Designing a helical binder against a ferritin/DPS domain protein

The target is a ferritin/DPS domain-containing protein from Pseudomonadota, and the sequence shown may be one domain of it.

Target sequence: MSAHLNLKTTENQPIDIGVERGDRKELAGELSAALADTYVLYGLTQHVHWNVTGAMFYGLHKLTEEQYEDQAEAIDELAERIRAIGFAAPGGLHQMVAMTRMKEIPEAHDAKDMLRLLISGSEACAKSLRKAVSRAEDCDDVKTADLLTKRIGQHEENTWMLRSILA

Starting binder sequence: NLEGLSPEERRKVIRKAREERQLALLQSVLQSLLDHPEDAGTEEFKADLKIFHIMALEFARKFPDNEEFQKVYAGFDELKKQ

Here is the predicted structure of the unmutated complex.
């Protein structure tokens, strides 16, 4: 399926959920950026899972597995919400790179740098999601606002865990 | 196993499986510590103990009703006595 078909409407009949189509299109864009950000963080979390070494290896190997499994679920939920509000979900790594707001990803060479990488990525995701929550609230899309708020909470909890390990 | 379930029923099954998976990951860290008491004091042991504790706090907050967690926590109490 072509990446250029993403964000096009999939409606045969108008969706009537109390949110105007123009607002739903803007929200689909915000959800798609959040999806792309989460996909990038998922990849970074797997990278740490595969590559971490040293004294923290075993514990971080298990913690990062927990975190990327949560992120995989979030990716599915975000994509399904895009579909539910009437638009095609984006797909493919090319499109994720194009849409993500996480543009610079530093190299990480040891466990502490890897923790800092995941902290930075999780914080970037949380910041990006706050903007999307505000947009969803402005147009009374309460389901989207709830989904995104829950994701903010998870990213903030993850940064707390990672910062605690780093200290 | 998921065939024939409503979307909400499928979601509940998936959530329960992930709760069990998270507990298994937490217990893997604990079991490594319990299996190697001679490593107490090493940097690896200290790191795993810290990470276990943090994961346990998260688990208890997310899944307060999980009965198997009490067995995991009892293992942590035993480590603290060492």
């Amino acid at each position: 399926m072509s990446a250029h078909l993403n964000l096009k409407t999939t409606e045969n009949q108008p969706i009537d959920i109390g949110v105007e189509r123009g607002d739903r299109k803007e929200l689909a864009g915000e959800l798609s950026a959040a999806l792309a950000d989460t996909y990038v963080l998922y990849g970074l979390t797997q990278h740490v899972h595969w590559n971490v070494t040293g004294a923290m290896f075993y514990g971080l190997h298990k913690l990062t597995e927990e975190q990327y499994e949560d992120q995989a679920e979030a990716i599915d939920e975000l994509a399904e919400r895009i579909r539910a509000i009437g638009f095609a979900a984006p797909g493919g790594l090319h499109q994720m790179v194009a849409m993500t707001r996480m543009k610079e990803i530093p190299e990480a060479h040891d466990a502490k740098d890897m923790l800092r990488l995941l902290i930075s990525g999780s914080e970037a995701c949380a910041k990006s999601l706050r903007k999307a929550v505000s947009r969803a609230e402005d147009c009374d899309d309460v389901k989207t606002a709830d989904l995104l708020t829950k994701r903010i909470g998870q990213h903030e909890e993850n940064t707390w865990m990672l910062r605690s390990i780093l200290a | 196993n998921l065939e024939g379930l409503s979307p909400e029923e499928r979601r509940k099954v998936i959530r329960k499986a992930r709760e069990e998976r998270q507990l298994a990951l937490l217990q893997s860290v604990l079991q490594s510590l319990l299996d190697h008491p001679e490593d107490a004091g090493t940097e690896e042991f200290k790191a795993d103990l810290k990470i276990f504790h943090i994961m346990a706090l998260e688990f208890a907050r997310k899944f307060p009703d999980n009965e198997e967690f009490q067995k995991v926590y009892a293992g942590f109490d035993e480590l603290k006595k060492q």

Nobody has measured how tightly any of these binders holds the target; the structures and the outcomes alike are computed predictions.

The first mutant carries R18G + E44Y and is compared with the starting design, which serves as the first current lead. The modelled interface holds level, so the lead stays as it is. Binder R18, on helix 1, forms a salt bridge with target E73, and glycine has no side chain to replace it. Binder E44, on helix 2, packs against target A55, while tyrosine makes only slight contact there. Binder F52 picks up packing on target Y58 and G59, which may offset some of the loss, though the pair cannot be separated.

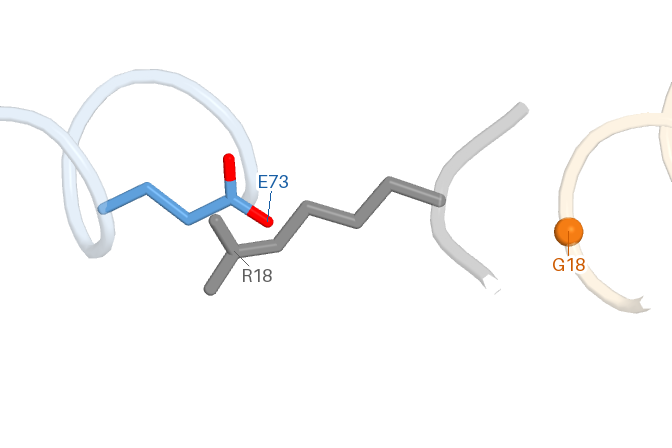
Close-up of R18G, with the old side chain in gray, the new one in orange and target residue E73 in blue. In every panel, a dashed line is a polar contact in that particular model; only those that persist from model to model count as bonds in the text.

The next mutant has a single mutation on helix 1, R15H. The modelled interface is again about as good as before, and the current lead is kept. Neither the arginine nor the histidine has a steady contact with the target, which fits the lack of any change.

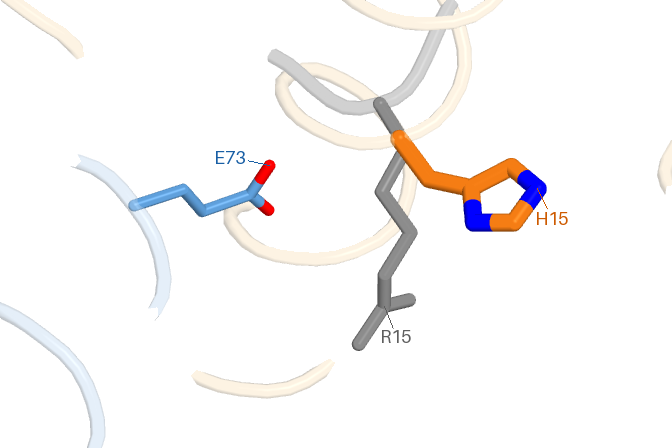
Close-up of R15H, with target residue E73 drawn.

Now consider V29S, also on helix 1. The modelled interface deteriorates, and the mutation is dropped. Binder V29 packs on target K62; serine has only a slight contact with target Y58. Nearby, binder S28 loses its packing on K62, and L25 shifts from target E65 and E66 onto K62. A likely reason is that serine is smaller and more polar than valine, and so covers less of the target's surface.

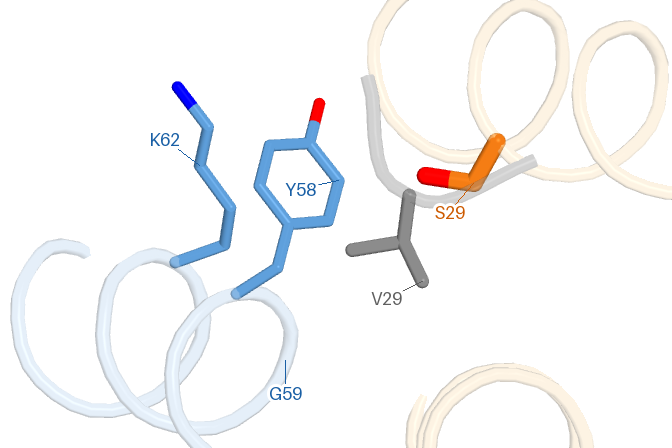
Close-up of V29S, with target residues Y58, G59 and K62 drawn.

K50E reverses a charge on helix 2. The modelled interface deteriorates badly, and the current lead stands. The side chain of binder K50 hydrogen-bonds to the target's backbone at S164, I165 and A167, and also packs on I165. Glutamate keeps only faint contact with S164 and I165. The probable cause is that a shorter, negatively charged side chain cannot stand in for lysine at this end of the target.

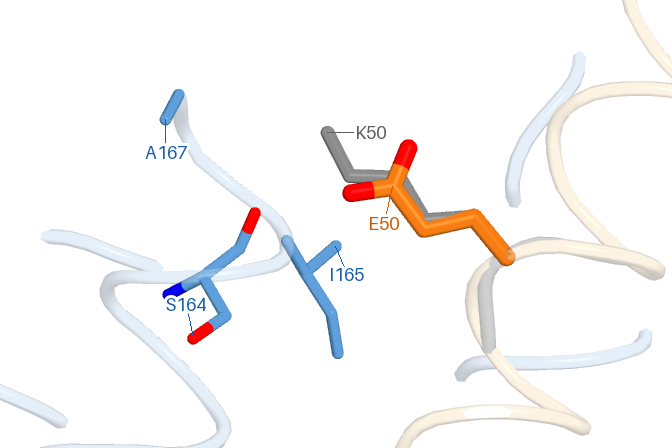
Close-up of K50E, with target residues S164, I165 and A167 drawn.

Two helix 2 mutations come together in the next mutant, E44N + I51V. The modelled interface deteriorates badly, to the point that the binder has no reliable predicted placement, and neither mutation is kept. In the current lead, E44 packs on target A55, and I51 fills a greasy patch made by target M56, G59, L60 and I165. Valine is still greasy and only slightly smaller than isoleucine, so the result is hard to explain, and this pair cannot show which mutation is responsible.

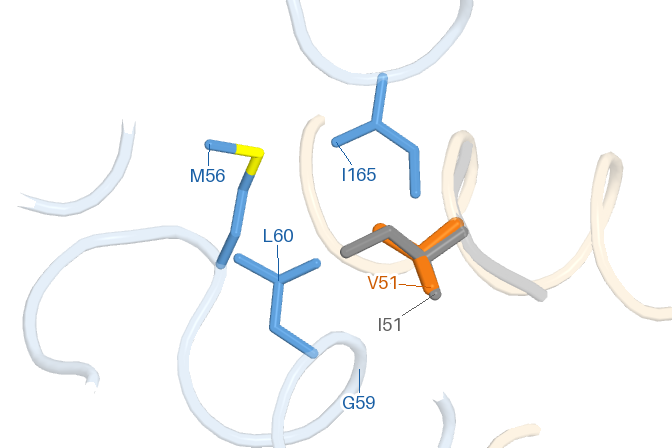
Close-up of I51V, with target residues M56, G59, L60 and I165 drawn.

Position 29 returns with a charge in V29D. The modelled interface deteriorates here too, and the current lead keeps its valine. On paper the aspartate does well: it forms a salt bridge with target K62 and a hydrogen bond to target Y58. Yet binder S28 loses its packing on K62, S32 its packing on Y58, and L25 its packing on E65. Perhaps the new polar contacts do not repay the lost packing around them.

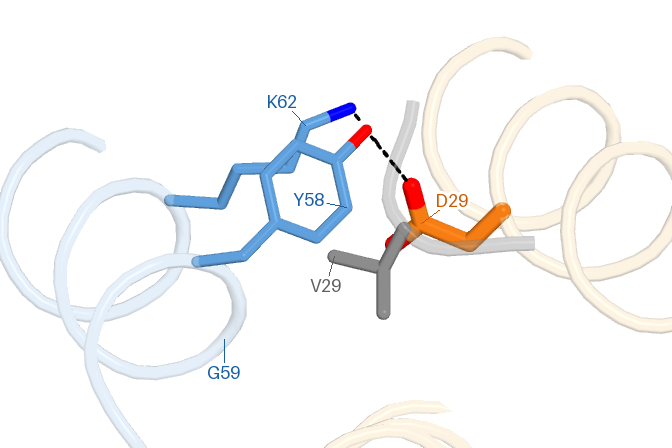
Close-up of V29D, with target residues Y58, G59 and K62 drawn.

The following mutant joins V29S + S32W on helix 1. The modelled interface improves, and both mutations carry forward into a new current lead. S29 again has only a slight contact with target Y58, and W32 has no steady contact with the target, although the serine it replaces packs on Y58. Binder R11 gains a salt bridge with target E80, and R15 gains one with E73. Since V29S alone is predicted to be worse, adding S32W makes the difference in this setting, but the contacts at position 32 do not explain how.

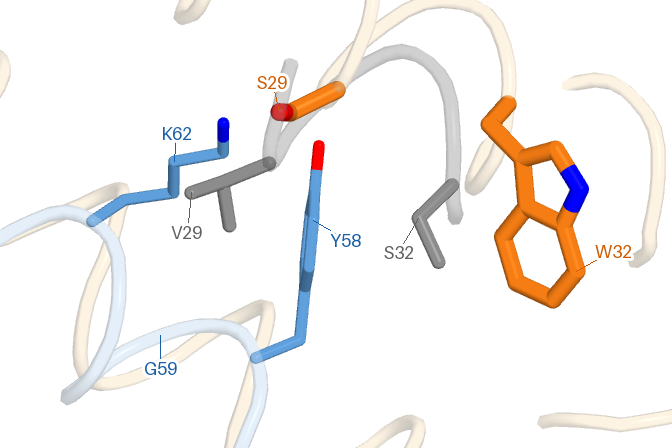
Close-up of V29S and S32W, with target residues Y58, G59 and K62 drawn.

F59W, on helix 2, exchanges one aromatic side chain for another. The modelled interface neither gains nor loses noticeably, so the lead keeps F59. Both side chains pack on target E66, and that likeness probably accounts for the result.

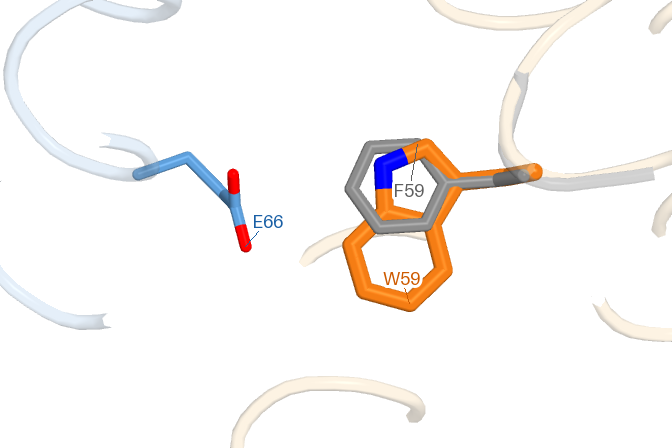
Close-up of F59W, with target residue E66 drawn.

R18K + I54R changes one residue on each helix. The modelled interface deteriorates badly, with no dependable placement on the target, and the lead is unchanged. In that lead, R18 forms salt bridges with target E66, E69 and E73, while I54 packs on W160, M161, S164 and I165. Lysine keeps the positive charge at 18, whereas I54R puts a charge among largely greasy neighbours. That makes I54R the likelier culprit, though the pair does not prove it.

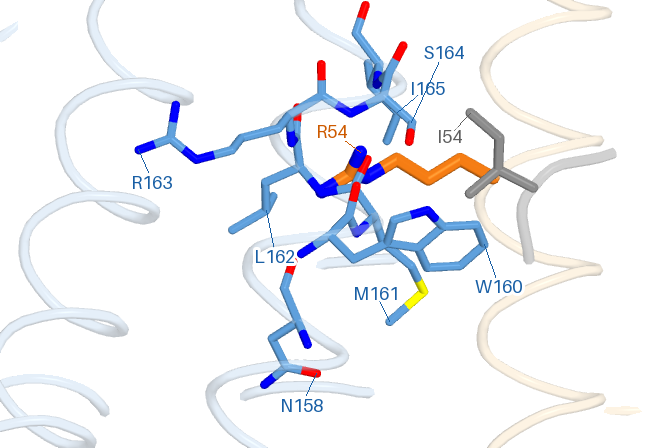
Close-up of I54R, with the variant laid onto the earlier design's pose and target residues N158, W160, M161, L162, R163, S164 and I165 drawn.

R18L tests position 18 by itself. The modelled interface comes out about even, and the arginine stays. Leucine gives up all three salt bridges and has only weak contact with target E66 and E69. Elsewhere, binder R11 gains a salt bridge with E73 and R21 one with E66, while R15 loses its own with E73. With several arginines facing this acidic stretch, the others may cover for the missing one.

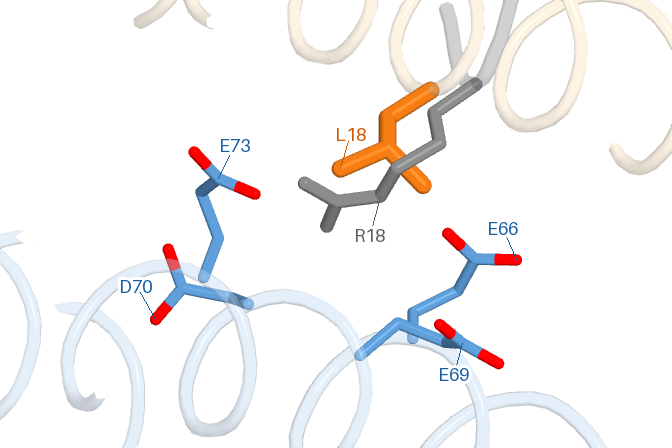
Close-up of R18L, with target residues E66, E69, D70 and E73 drawn.

I51T goes back to the centre of helix 2, this time alone. The modelled interface deteriorates badly, again without a trustworthy placement, and I51 is retained. The isoleucine packs on target M56, G59, L60 and I165. Threonine is smaller and brings a hydroxyl group, which probably suits this greasy pocket poorly.

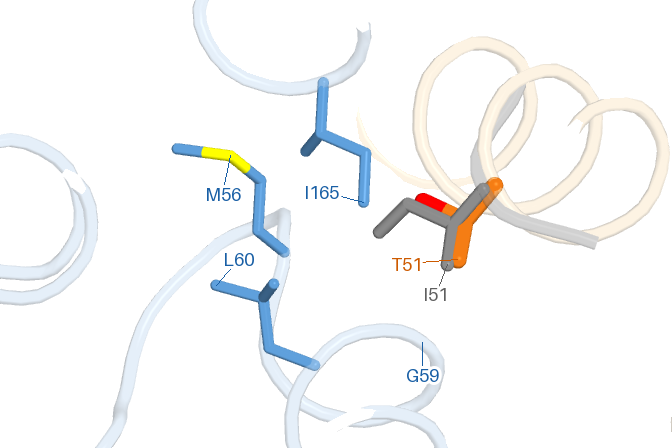
Close-up of I51T, with target residues M56, G59, L60 and I165 drawn.

In R18H + F59R, both mutations fall on residues that touch target E66 in the current lead. The modelled interface stays on a par with it, and neither mutation is adopted. H18 still packs on target E69 but loses the salt bridges, and R59 has no steady contact where F59 packs on E66. Binder E58 gains packing on target W160. The pair as a whole is tolerated, which suggests that neither original side chain is indispensable here.

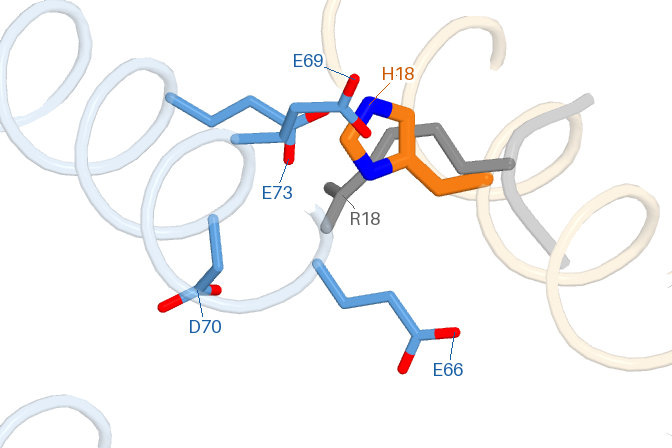
Close-up of R18H, with target residues E66, E69, D70 and E73 drawn.

R11A + K62R removes one positive charge and reshapes another. The modelled interface is essentially unchanged, and the current lead remains. On helix 1, R11 packs on target E73 and E77 and forms a salt bridge with E80; alanine does none of this. On helix 2, K62 hydrogen-bonds to target Q154, while R62 forms salt bridges with E66 and E157. The new salt bridges may balance the lost one, but only the combined result is known.

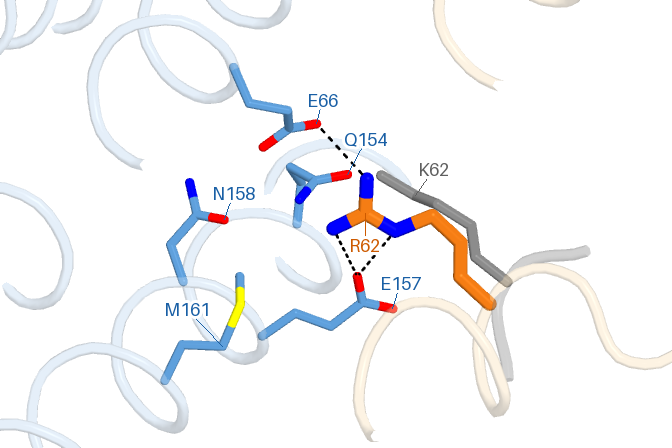
Close-up of K62R, with target residues E66, Q154, E157, N158 and M161 drawn.

R18N + I51D again pairs the two helices. The modelled interface deteriorates badly, and no credible placement survives, so the lead is kept. N18 gives up a positive charge, and D51 puts a negative one where isoleucine packs on target M56, G59, L60 and I165. Because R18L alone is tolerated, I51D is the stronger suspect, though asparagine at 18 is not tested alone.

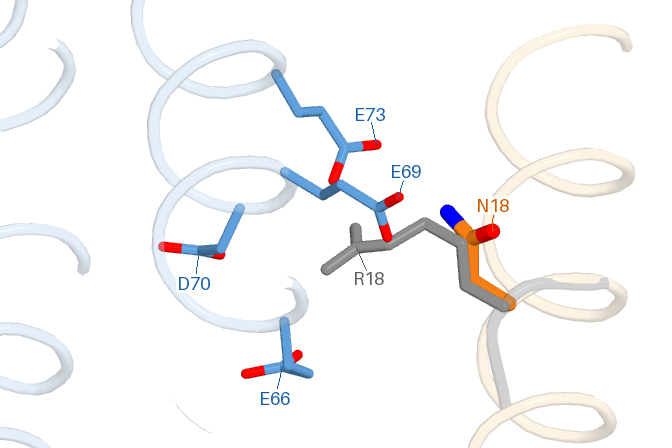
Close-up of R18N, with the variant laid onto the earlier design's pose and target residues E66, E69, D70 and E73 drawn.

E58Y is a single mutation on helix 2. The modelled interface improves, and Y58 joins S29 and W32 in the new current lead. Binder E58 packs on target E157 and M161 but holds its negative charge close to that of E157. Binder Y58 keeps the packing, adds target W160, and hydrogen-bonds to target Q154. In exchange, K62 loses its hydrogen bond to Q154, and I54 its packing on W160. Removing the like charge while adding an aromatic ring plausibly explains the gain.

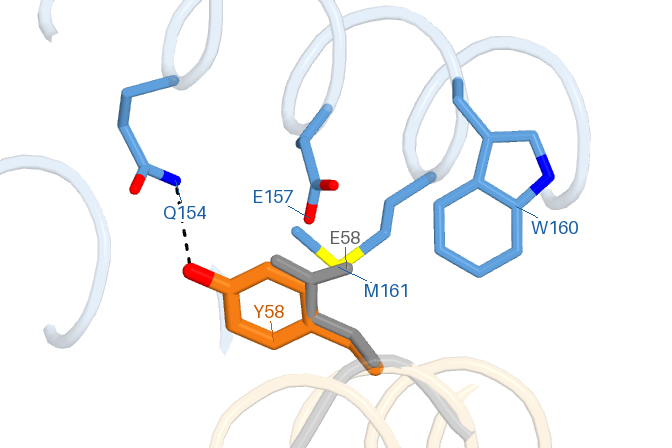
Close-up of E58Y, with target residues Q154, E157, W160 and M161 drawn.

A47S makes a small change on helix 2. The modelled interface shows no real difference, and A47 stays. The alanine packs on target A55 and M56, the serine on M56 only. The two side chains are close in size, which may be why so little changes.

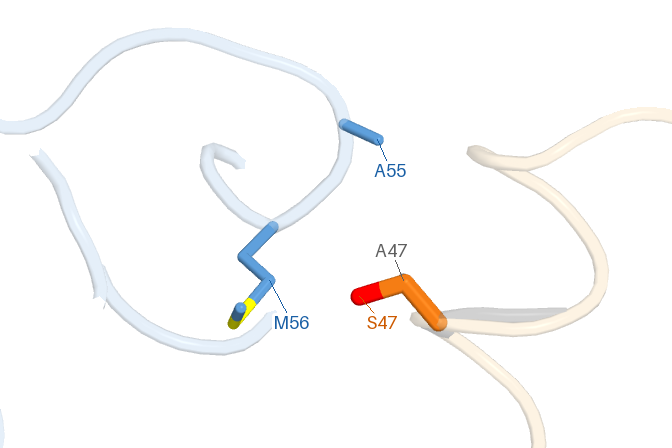
Close-up of A47S, with target residues A55 and M56 drawn.

R15Y puts an aromatic ring on helix 1. The modelled interface is neither clearly better nor clearly worse, and the current lead keeps R15. Tyrosine still packs on target E73 but loses the salt bridges with E73 and E77. Binder R18 also loses its salt bridge with E73, though it gains packing on D70. The packing that remains may be enough to hold the prediction steady.

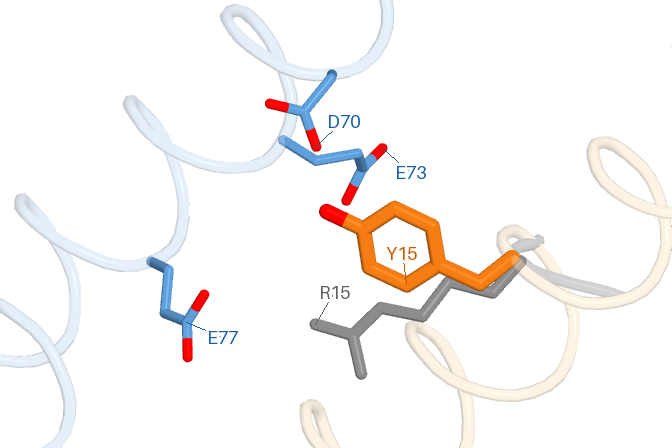
Close-up of R15Y, with target residues D70, E73 and E77 drawn.

R15H + E44T revisits two positions at once. The modelled interface matches the current lead, which is left alone. H15 packs on target E73 and hydrogen-bonds to it, replacing the arginine's salt bridges with E73 and E77. T44 has only slight contact with target A55, where E44 packs. Binder K62 gains a salt bridge with E66, which may help to offset what is lost.

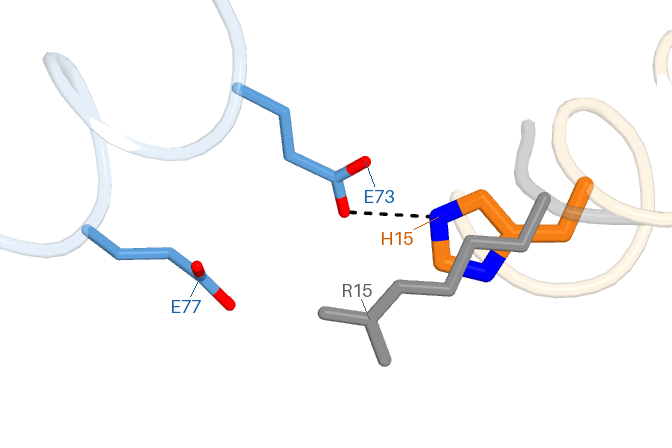
Close-up of R15H, with target residues E73 and E77 drawn.

The best design overall therefore carries V29S, S32W and E58Y, and its modelled interface is far better than that of the starting design.

Final binder sequence: NLEGLSPEERRKVIRKAREERQLALLQSSLQWLLDHPEDAGTEEFKADLKIFHIMALYFARKFPDNEEFQKVYAGFDELKKQ

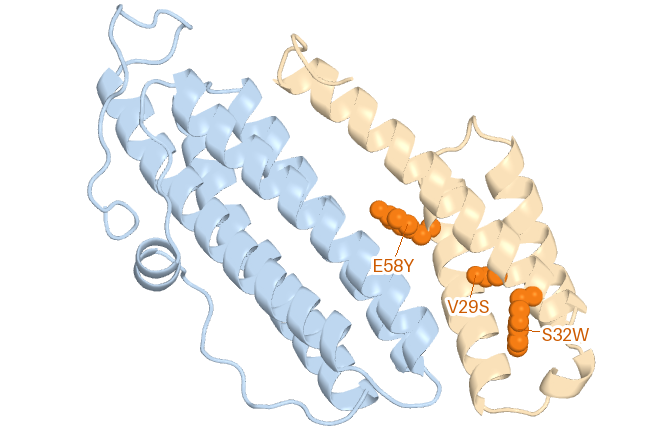
The whole final complex, with the target pale blue, the binder pale orange and the side chains that differ from the start shown as orange spheres.

What does this target want from a binder? The predictions favor a greasy core on helix 2. I51 sits against target M56, G59, L60 and I165, and the one mutation tested there alone, to threonine, is very costly. Every other mutant that alters I51 or I54 also fails, but always with a second mutation, so those cases are only supporting evidence. Keep both isoleucines, and avoid polar or charged side chains there.

Beside that core, position 50 calls for lysine, which reaches the target's backbone near I165 and A167; a negative charge there is predicted to be very harmful. Position 58 favors tyrosine over glutamate, because target E157 is close by and W160 offers an aromatic partner.

Helix 1 faces an acidic stretch of the target, from E66 to E80. Arginines at 11, 15 and 18 suit it, but the predictions suggest that no single one is essential: position 15 accepts histidine or tyrosine, and position 18 accepts leucine. Positions 44, 47 and 59 also look forgiving, though 44 is only ever changed alongside another residue.

Positions 29 and 32 need the most caution. With S32 in place, valine at 29 is predicted to be better than serine or aspartate, yet serine at 29 with tryptophan at 32 beats the original pair. Treat them as a unit, since S32W is never tried alone and its benefit remains unexplained.